# Mutations in a nanobody directed at a Flavobacteriales cupin protein

The target is a quercetin dioxygenase-like cupin family protein from Flavobacteriales, possibly a single domain of it.

Target sequence: MEQIDVKIGEIGTKVLFETEHVKVWDLTLAPGEATKWHKHQMDYMFVVVKNGKVATEYINGEIENQDDEIGIVDFRKKDIPHRLVNNDNQEYKNIVVEFKATFSED

Starting nanobody, numbered sequentially along the chain: EVQLVESGGGLVQAGGSLRLSCAASGRTSSIYTMGWFRQAPGKERTFVARIGLGDGATYYADSVKGRFTISRDNAKNTVYLQMNSLKPEDTAIYYCAATLDRTDDIVSLYWGQGTQVTVSS

This is the structural model for those sequences.
Amino acid sequence: MEQIDVKIGEIGTKVLFETEHVKVWDLTLAPGEATKWHKHQMDYMFVVVKNGKVATEYINGEIENQDDEIGIVDFRKKDIPHRLVNNDNQEYKNIVVEFKATFSED
Amino acid sequence: EVQLVESGGGLVQAGGSLRLSCAASGRTSSIYTMGWFRQAPGKERTFVARIGLGDGATYYADSVKGRFTISRDNAKNTVYLQMNSLKPEDTAIYYCAATLDRTDDIVSLYWGQGTQVTVSS
Repeated sequence: MEQIDVKIGEIGTKVLFETEHVKVWDLTLAPGEATKWHKHQMDYMFVVVKNGKVATEYINGEIENQDDEIGIVDFRKKDIPHRLVNNDNQEYKNIVVEFKATFSED
Repeated sequence: EVQLVESGGGLVQAGGSLRLSCAASGRTSSIYTMGWFRQAPGKERTFVARIGLGDGATYYADSVKGRFTISRDNAKNTVYLQMNSLKPEDTAIYYCAATLDRTDDIVSLYWGQGTQVTVSS
């Protein structure tokens, strides 16, 4: 039986804003940089503020590549742990908004 | 410790159907996602489908959307993969995977032994 353990860290680079309703993160990645492995415990959205070719790498080895352009907005439900990797040659940035009302252990 | 046991594989003609099962046992209460990957001979293991055990959310690889359906029975700690309209390209060993919280900071990924699916033309 194959087993892999992964340490879980913070979603983004720093917290920009937080209320009882939302938590807002700056997520900034230098070329080749990755976020920590993280797990969203609530639904979230992100808004791209600097272009980049990025990959979402899931803990199970699944990879989702995307070309993020300024102004793209996407909504995501909580999911298995993943990290974001900047595969571009320039700095990538997005803003992550977590929706606290959607926190659930379901 | 978690054990995953796949079943339901076999030989089927193209266009046919199979239903795979994956039963989890052991420390199952922390499992929050289960799913399926597949590996054809000489190729890497690739994602097929997964389901969240809390919210029931499903995710599928593009190559199987509309043909495969993942479902769950939380009381039995079992997930199913209904595979319809099978193609020779679907031939592979199908592996069950489970993701669980081991501690507040550590997530563990477990794999089953696999079950063979062979689709003949």

All structures and outcomes here are computed predictions, and none has been tested by experiment.

1. Mutating the binder's Tyr59 to Phe in CDR2, with Ile106 to Ala and Ser108 to Gly in CDR3, likely disfavors complex formation. In the parent sequence, Ile106 packs against the target's Asp5 and Ser108 hydrogen-bonds to it, while Tyr59 only grazes target residues Lys77 to Asp79. The mutant has no reliable pose. Removing both side chains that meet Asp5 may be responsible, and the parent sequence is kept.

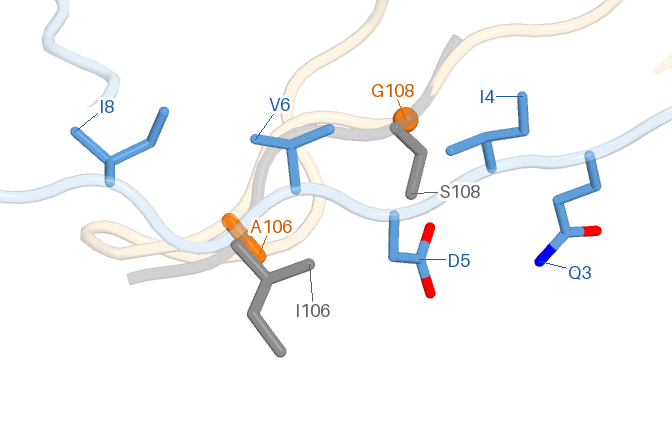
Ser108 to Gly and Ile106 to Ala beside target Gln3 to Val6 and Ile8, with old side chains in gray, new ones in orange and target residues in blue. Here and below, any dashes link polar atoms that lie close in one sampled model; some don't hold up in repeat predictions, and the text doesn't count them.

2. For the mutant carrying Thr33 to Tyr (CDR1), Gly54 to Gln (CDR2) and Val107 to Tyr (CDR3), predicted affinity relative to the parent sequence falls. The binder's Thr33 rests on target Ile80, and Gly54 skims target Asp106. Val107 pairs backbones with target Val6 and packs against Ile8, Ile59 and Pro81. With all three side chains enlarged, no dependable pose emerges to show which is at fault, and none is retained.

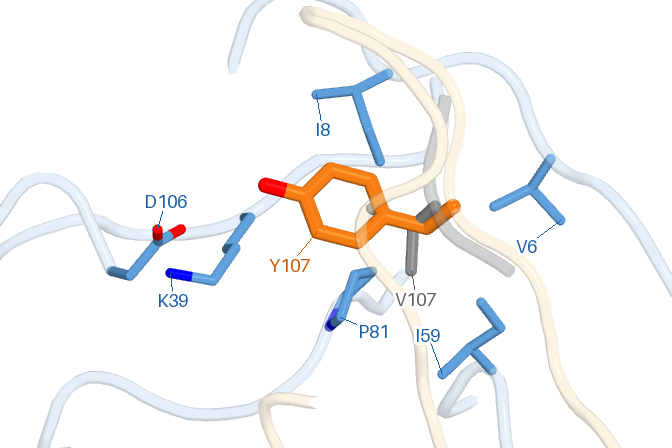
Val107 to Tyr among target Val6, Ile8, Lys39, Ile59 and Pro81.

3. When Tyr32 to Leu, Gly54 to Tyr and Tyr110 to Phe, one in each CDR, are introduced, predicted binding is weakened. Originally Tyr32 lies against the target's Lys39, Ile80 and Pro81, and Tyr110 against its Gln3. The mutant cannot be placed with confidence. Two lost hydroxyls and a ring near the target's acidic tail are all possible causes, and the mutant is dropped.

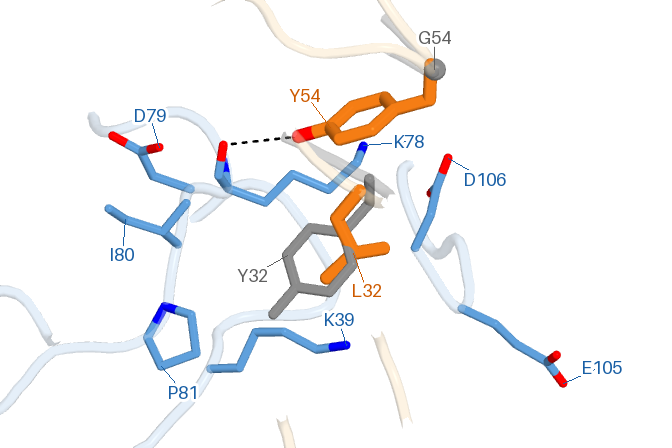
Tyr32 to Leu and Gly54 to Tyr near target Lys39, Ile80, Pro81 and Asp106.

4. Following Leu109 to Phe in CDR3, modelled affinity is maintained. Both residues form a backbone hydrogen bond with target Ile4 and pack on Asn60. The ring also reaches target Ile59, and the binder's Ile106 gains contact with target Lys7. The site evidently has room for an aromatic group, but with no clear benefit the parent sequence stands.

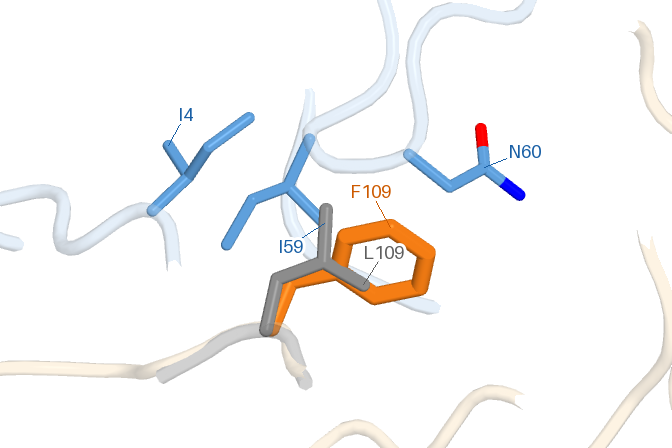
Leu109 to Phe beside target Ile4, Ile59 and Asn60.

5. Combining Gly54 to Ser in CDR2 with Val107 to Lys and Leu109 to Asp in CDR3 likely disfavors complex formation. No trustworthy pose results. Val107 and Leu109 normally cover a largely nonpolar target surface around Ile8, Ile59, Pro81 and Asn60. Charged groups there would probably shed water without adequate compensation. The mutations are discarded.

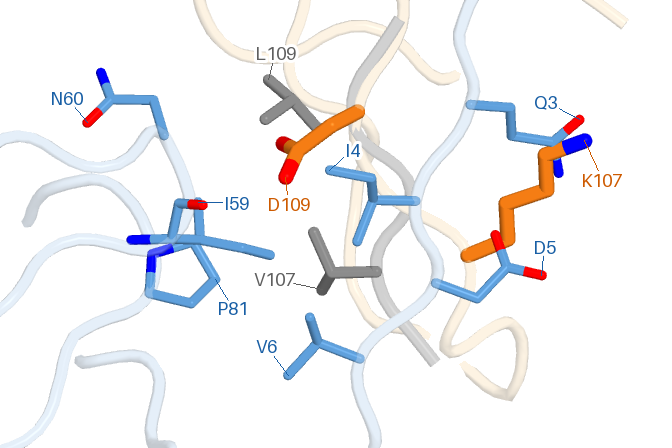
Val107 to Lys and Leu109 to Asp, laid onto the parent pose near target Ile4, Val6, Ile59, Asn60 and Pro81.

6. For the CDR3 mutant with Arg102 to Tyr and Asp105 to Tyr, computed affinity falls. In the parent sequence, Arg102 forms a salt bridge with target Asp5, and Asp105 bonds backbone to backbone with target Ile8. Tyrosine cannot supply the salt bridge, but the mutant's pose is too uncertain to attribute the decline to either position. Neither mutation is kept.

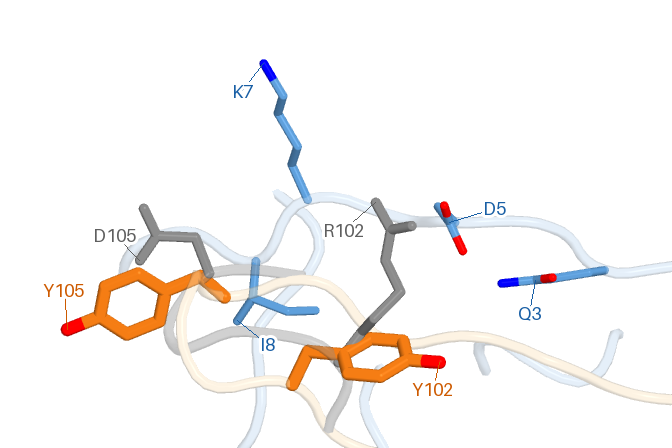
Asp105 to Tyr and Arg102 to Tyr near target Gln3, Asp5, Lys7 and Ile8.

7. When Thr33 to Tyr, Gly54 to Gln and Leu109 to Phe are introduced together, predicted binding is improved. Tyr33 keeps the contact with target Ile80, extends over Asp79 and hydrogen-bonds to the Lys78 backbone. Gln54 bonds to the backbone of target Asp106, and Phe109 again reaches Ile59.

   Since Phe109 alone was neutral, the new polar contacts plausibly contribute, though their shares are unknown. The comparison also suggests that Tyr107 was the obstacle in the setting of mutant 2. This mutant becomes the parent sequence.

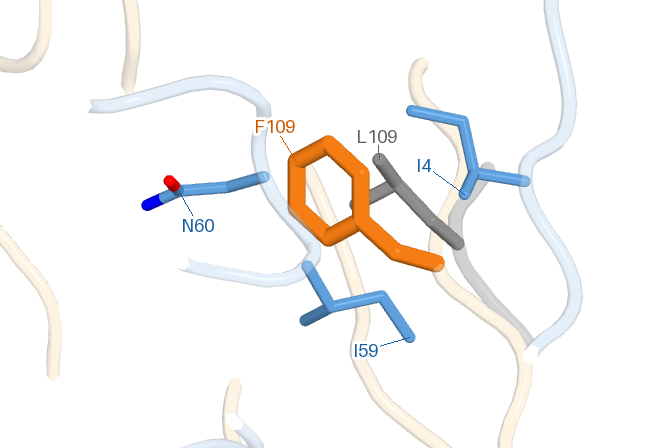
Leu109 to Phe with target Ile4, Ile59 and Asn60.

8. Following Asp55 to Ser and Ala57 to Thr in CDR2, predicted affinity increases. Position 55 gives up a salt bridge with target Lys78, and its backbone now hydrogen-bonds to target Asp106. Thr57 packs against target Lys77, which alanine scarcely reached. Removing a negative charge may ease the approach of the target's acidic C-terminus, although the two mutations are not tested separately. Both are carried forward.

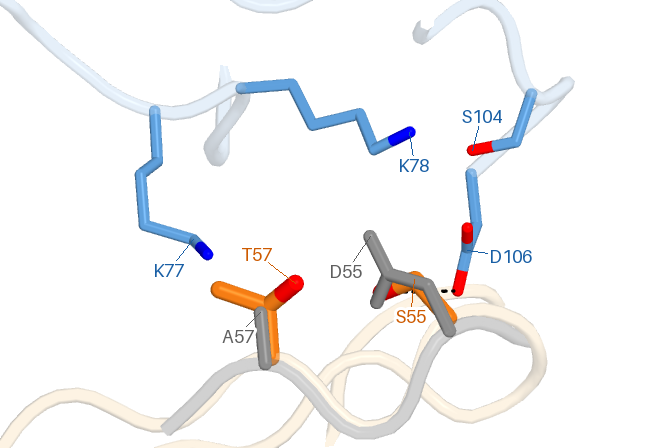
Asp55 to Ser and Ala57 to Thr near target Lys77, Lys78, Ser104 and Asp106.

9. Mutating Arg102 to Tyr, Ser108 to Ala and Phe109 to Asp in CDR3 likely disfavors complex formation strongly. In the parent sequence, Arg102 engages target Gln3 and Asp5, Ser108 hydrogen-bonds to Asp5, and Phe109 covers Ile4, Ile59 and Asn60. The mutant yields no credible pose and is set aside. It removes polar partners of Asp5 and, like mutant 5, brings a carboxylate to a nonpolar patch, and either could be costly.

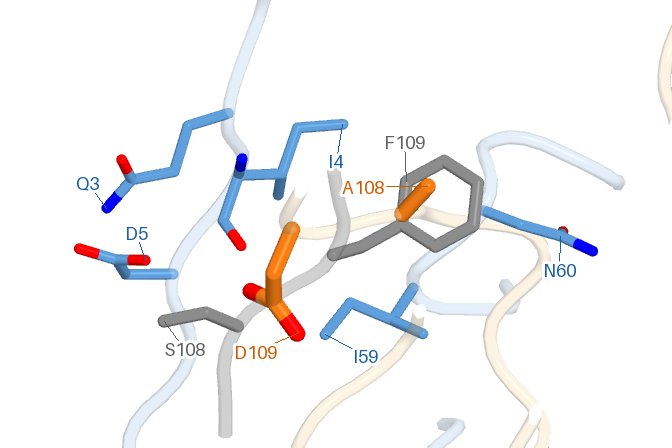
Phe109 to Asp and Ser108 to Ala, laid onto the parent pose near target Ile4, Asp5, Ile59 and Asn60.

10. For the CDR2 mutant Arg50 to Ala, modelled affinity falls sharply. Arginine here forms salt bridges with the target's Glu62 and Asp79 and packs on Ile80. Alanine has neither the charge nor the reach, and no confident pose remains. This single mutation points to Arg50 as an anchor of the interface, and the arginine stays.

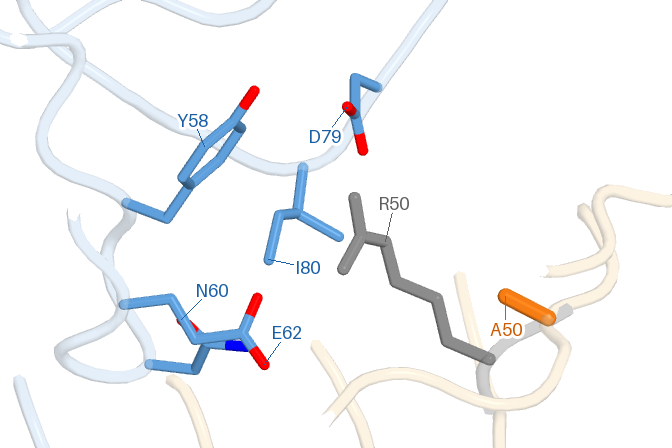
Arg50 to Ala facing target Glu62, Asp79 and Ile80.

11. When Arg102 to Tyr and Tyr110 to Asn are introduced into CDR3, predicted binding is essentially unchanged. Tyr102 makes no lasting target contact, so the salt bridge to Asp5 disappears. Asn110 still hydrogen-bonds to target Gln3 but leaves Met1. New contacts from the binder's Ile106 to target Val6, and from Trp111 to the target's Glu2 backbone, may compensate. Arg102 thus appears dispensable, which casts suspicion on the other mutations in mutants 6 and 9. The parent sequence is retained.

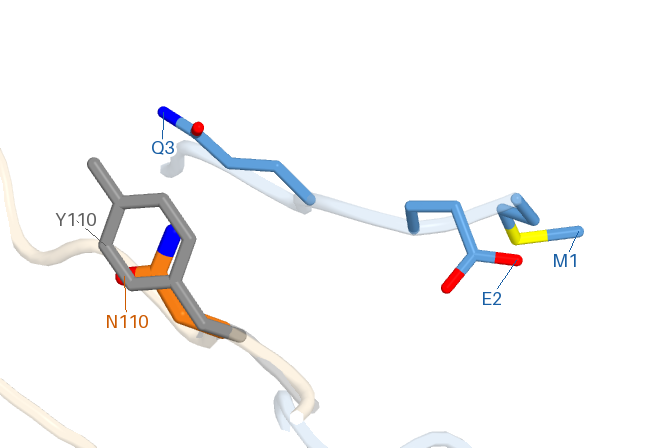
Tyr110 to Asn beside target Met1, Glu2 and Gln3.

12. Following Asp105 to Gly and Val107 to Phe in CDR3, computed affinity decreases. Both positions keep their backbone hydrogen bonds, but Gly105 and the neighboring Ile106 lose contact with target Lys7. Phe107 still touches target Ile8 and Pro81 while trading Ile59 for Lys39, whose salt bridge with the binder's Asp101 breaks. Reduced cover of Ile59 and a more flexible loop could each contribute. The pair is not adopted.

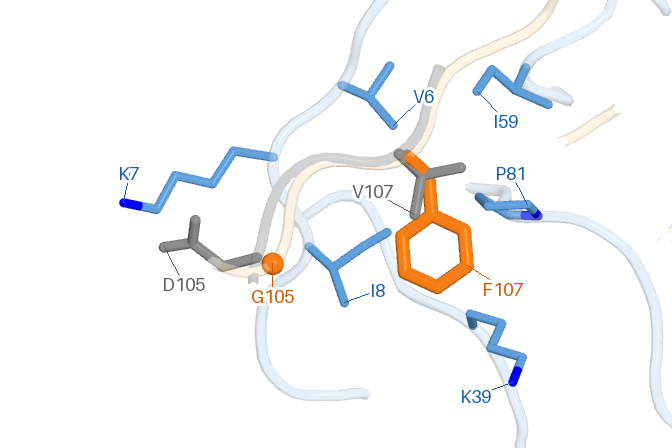
Val107 to Phe and Asp105 to Gly near target Val6, Lys7, Ile8, Lys39, Ile59 and Pro81.

13. Mutating Tyr32 to Lys in CDR1 likely favors complex formation. Tyrosine touches the target's Pro81 and Asp106, whereas lysine touches only Asp106. The adjacent Tyr33 shifts its hydrogen bond from the target's Lys78 backbone to that of Asp79 and also reaches Asp106. A positive charge plausibly suits the acidic C-terminus, although no salt bridge is modelled. Lys32 joins the parent sequence.

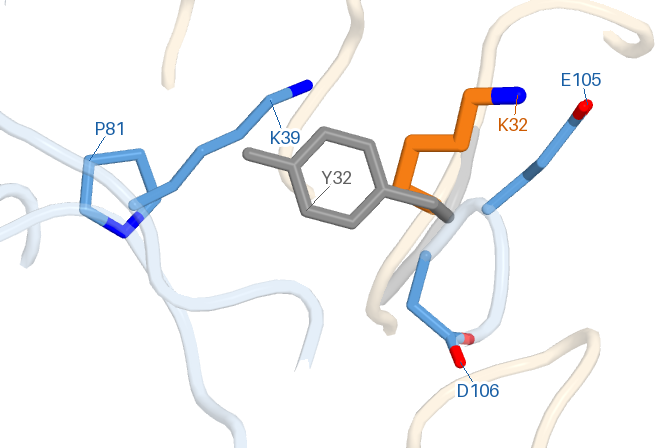
Tyr32 to Lys near target Lys39, Pro81, Glu105 and Asp106.

14. For the CDR3 mutant Thr99 to Leu, predicted affinity falls. Threonine contacts only target Ile80, while leucine spreads over Ile59, Ile80 and Pro81. At the same time, the binder's Val107 loses its contact with Ile59. The two side chains may be competing for one surface, so that the added packing brings no net gain. The parent sequence keeps Thr99.

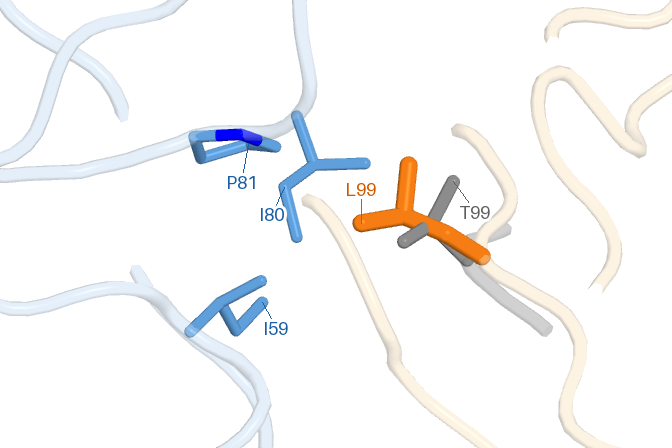
Thr99 to Leu against target Ile59, Ile80 and Pro81.

15. When Arg50 to Tyr is introduced into CDR2, predicted binding is greatly weakened. Tyrosine offers bulk and a hydroxyl, but it cannot balance the target's Glu62 and Asp79, and no reliable pose is found. Taken with the alanine mutant, this suggests that the site needs positive charge and that filling the space is not enough. Arg50 is again retained.

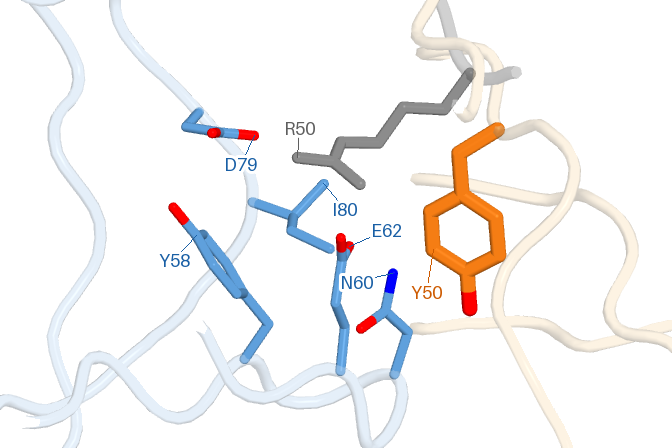
Arg50 to Tyr facing target Glu62, Asp79 and Ile80.

16. Following Lys32 to Tyr in CDR1 and Gln54 to Ser in CDR2, modelled affinity decreases markedly. Both new residues touch target Asp106, and position 54 keeps its backbone hydrogen bond to it. The binder's Tyr33, however, loses its bond to the target's Asp79 backbone. The direction agrees with the benefit of lysine in mutant 13, but such small contact changes hardly explain the size of the drop, and Ser54 may share in it. Neither mutation is kept.

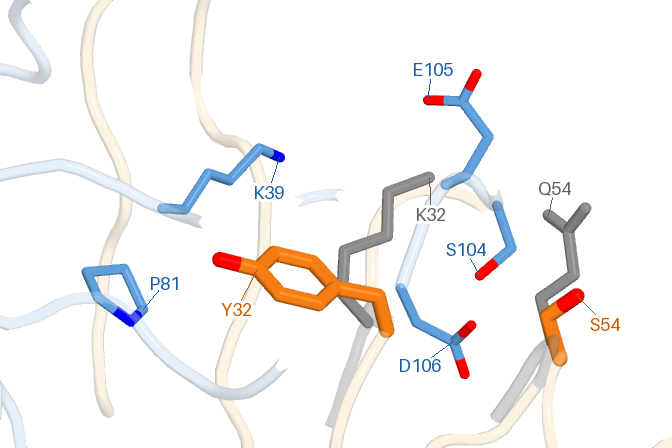
Lys32 to Tyr and Gln54 to Ser near target Pro81, Ser104, Glu105 and Asp106.

17. Mutating Tyr110 to His in CDR3 likely leaves complex formation unaffected. Histidine still packs on target Gln3, though it gives up tyrosine's hydrogen bond to that residue and the contact with Met1. As with asparagine in mutant 11, the position seems tolerant, probably because it lies at the edge of the interface. The parent sequence is unchanged.

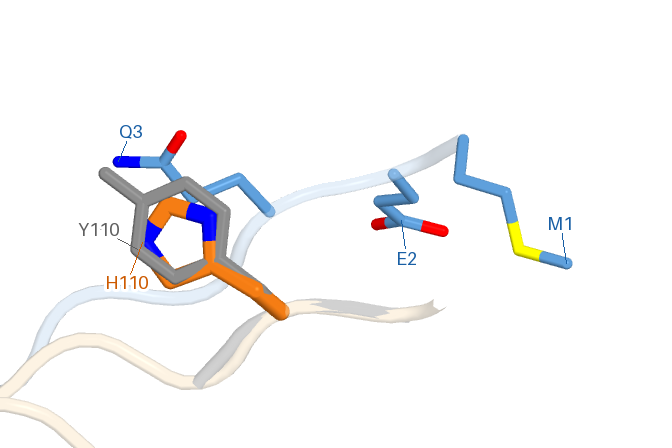
Tyr110 to His beside target Met1, Glu2 and Gln3.

18. For the CDR3 mutant with Thr99 to Leu, Thr103 to Gly and Val107 to Tyr, predicted affinity rises. Leu99 covers the target's Ile59, Ile80 and Pro81. Tyr107 keeps the backbone bond to target Val6 and the packing on Ile8 and Pro81, but exchanges Ile59 for Lys39. Position 103 has no steady contact before or after. The binder's Gln54 gains a bond to the target's Glu105 backbone, while the salt bridges of its Asp101 and Arg102 are lost.

    Leu99 alone was unfavorable, as were earlier mutants with a ring at 107. Together they may be complementary, with leucine covering the Ile59 surface that the ring vacates, although Gly103 could also help the loop adjust. All three mutations are carried forward.

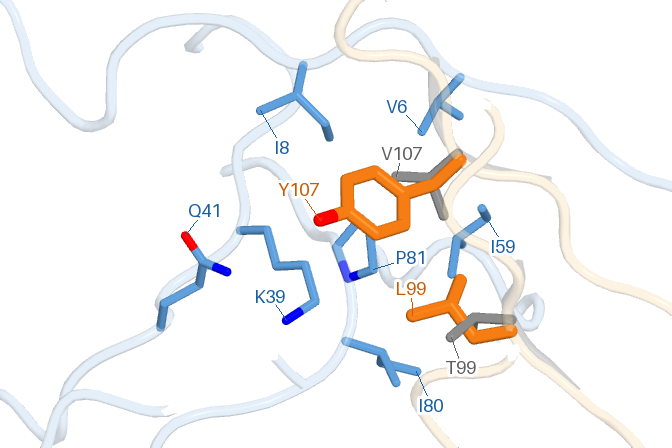
Val107 to Tyr and Thr99 to Leu among target Val6, Ile8, Lys39, Ile59, Ile80 and Pro81.

19. When Gly52 to Thr in CDR2 is introduced with Ser108 to Val and Phe109 to Asp in CDR3, predicted binding is greatly weakened. Gly52 lies just within reach of target Asp106. Valine cannot reproduce the hydrogen bond from Ser108 to target Asp5, and aspartate replaces the ring that lies on Ile59 and Asn60. No dependable pose results, as in every mutant containing Asp109, though that mutation is never tested alone. The mutant is discarded.

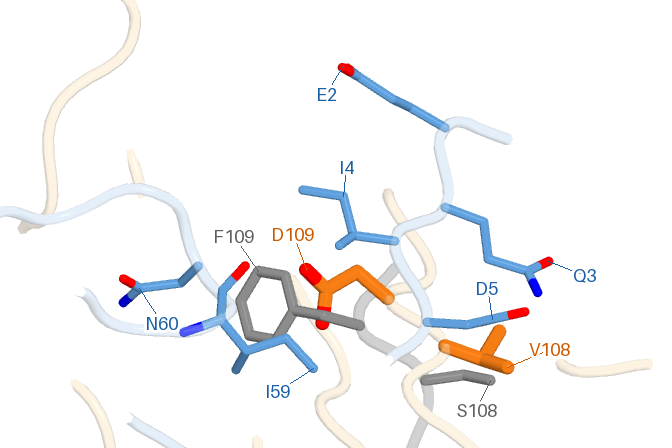
Phe109 to Asp and Ser108 to Val, laid onto the parent pose near target Ile4, Asp5, Ile59 and Asn60.

The best design overall is mutant 18, which has a confidently modelled interface and is predicted to bind far better than the starting nanobody. It carries Tyr32 to Lys, Thr33 to Tyr, Gly54 to Gln, Asp55 to Ser, Ala57 to Thr, Thr99 to Leu, Thr103 to Gly, Val107 to Tyr and Leu109 to Phe.

Final sequence: EVQLVESGGGLVQAGGSLRLSCAASGRTSSIKYMGWFRQAPGKERTFVARIGLQSGTTYYADSVKGRFTISRDNAKNTVYLQMNSLKPEDTAIYYCAALLDRGDDIYSFYWGQGTQVTVSS

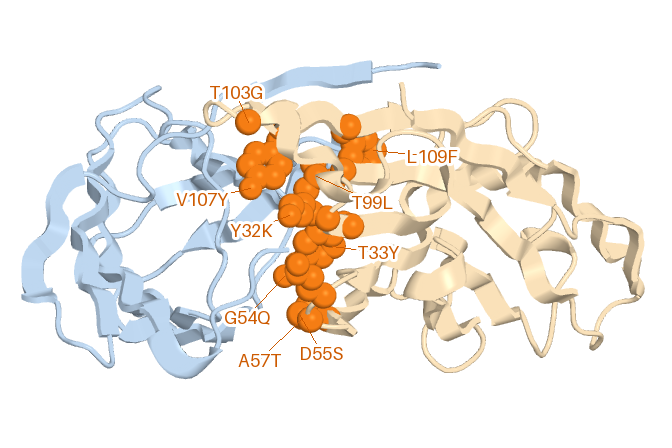
The whole final complex, with the target in pale blue, the binder in pale orange and the side chains that differ from the start as orange spheres.

Against this target, the predictions favor a binder that pairs its backbone with the N-terminal strand. Binder residues 105, 107, 109 and 111 do so with target Ile8, Val6, Ile4 and Glu2, while Ser108 offers a hydroxyl to target Asp5. The adjoining target surface of Ile8, Ile59, Ile80 and Pro81 favors hydrophobic or aromatic cover, supplied by leucine or phenylalanine at binder position 109 and by Leu99 with Tyr107, which appear best changed together.

The clearest single preference is for arginine at binder position 50, between target Glu62 and Asp79. Around the target's Lys77 to Ile80 loop and acidic tail, the predictions favor lysine at 32, tyrosine at 33 and neutral polar residues at 54, 55 and 57. Binder positions 102 and 110 seem more permissive. The changes to avoid are loss of Arg50 and, on the evidence of combined mutants only, charges at 107 or 109 and removal of the Ser108 hydroxyl.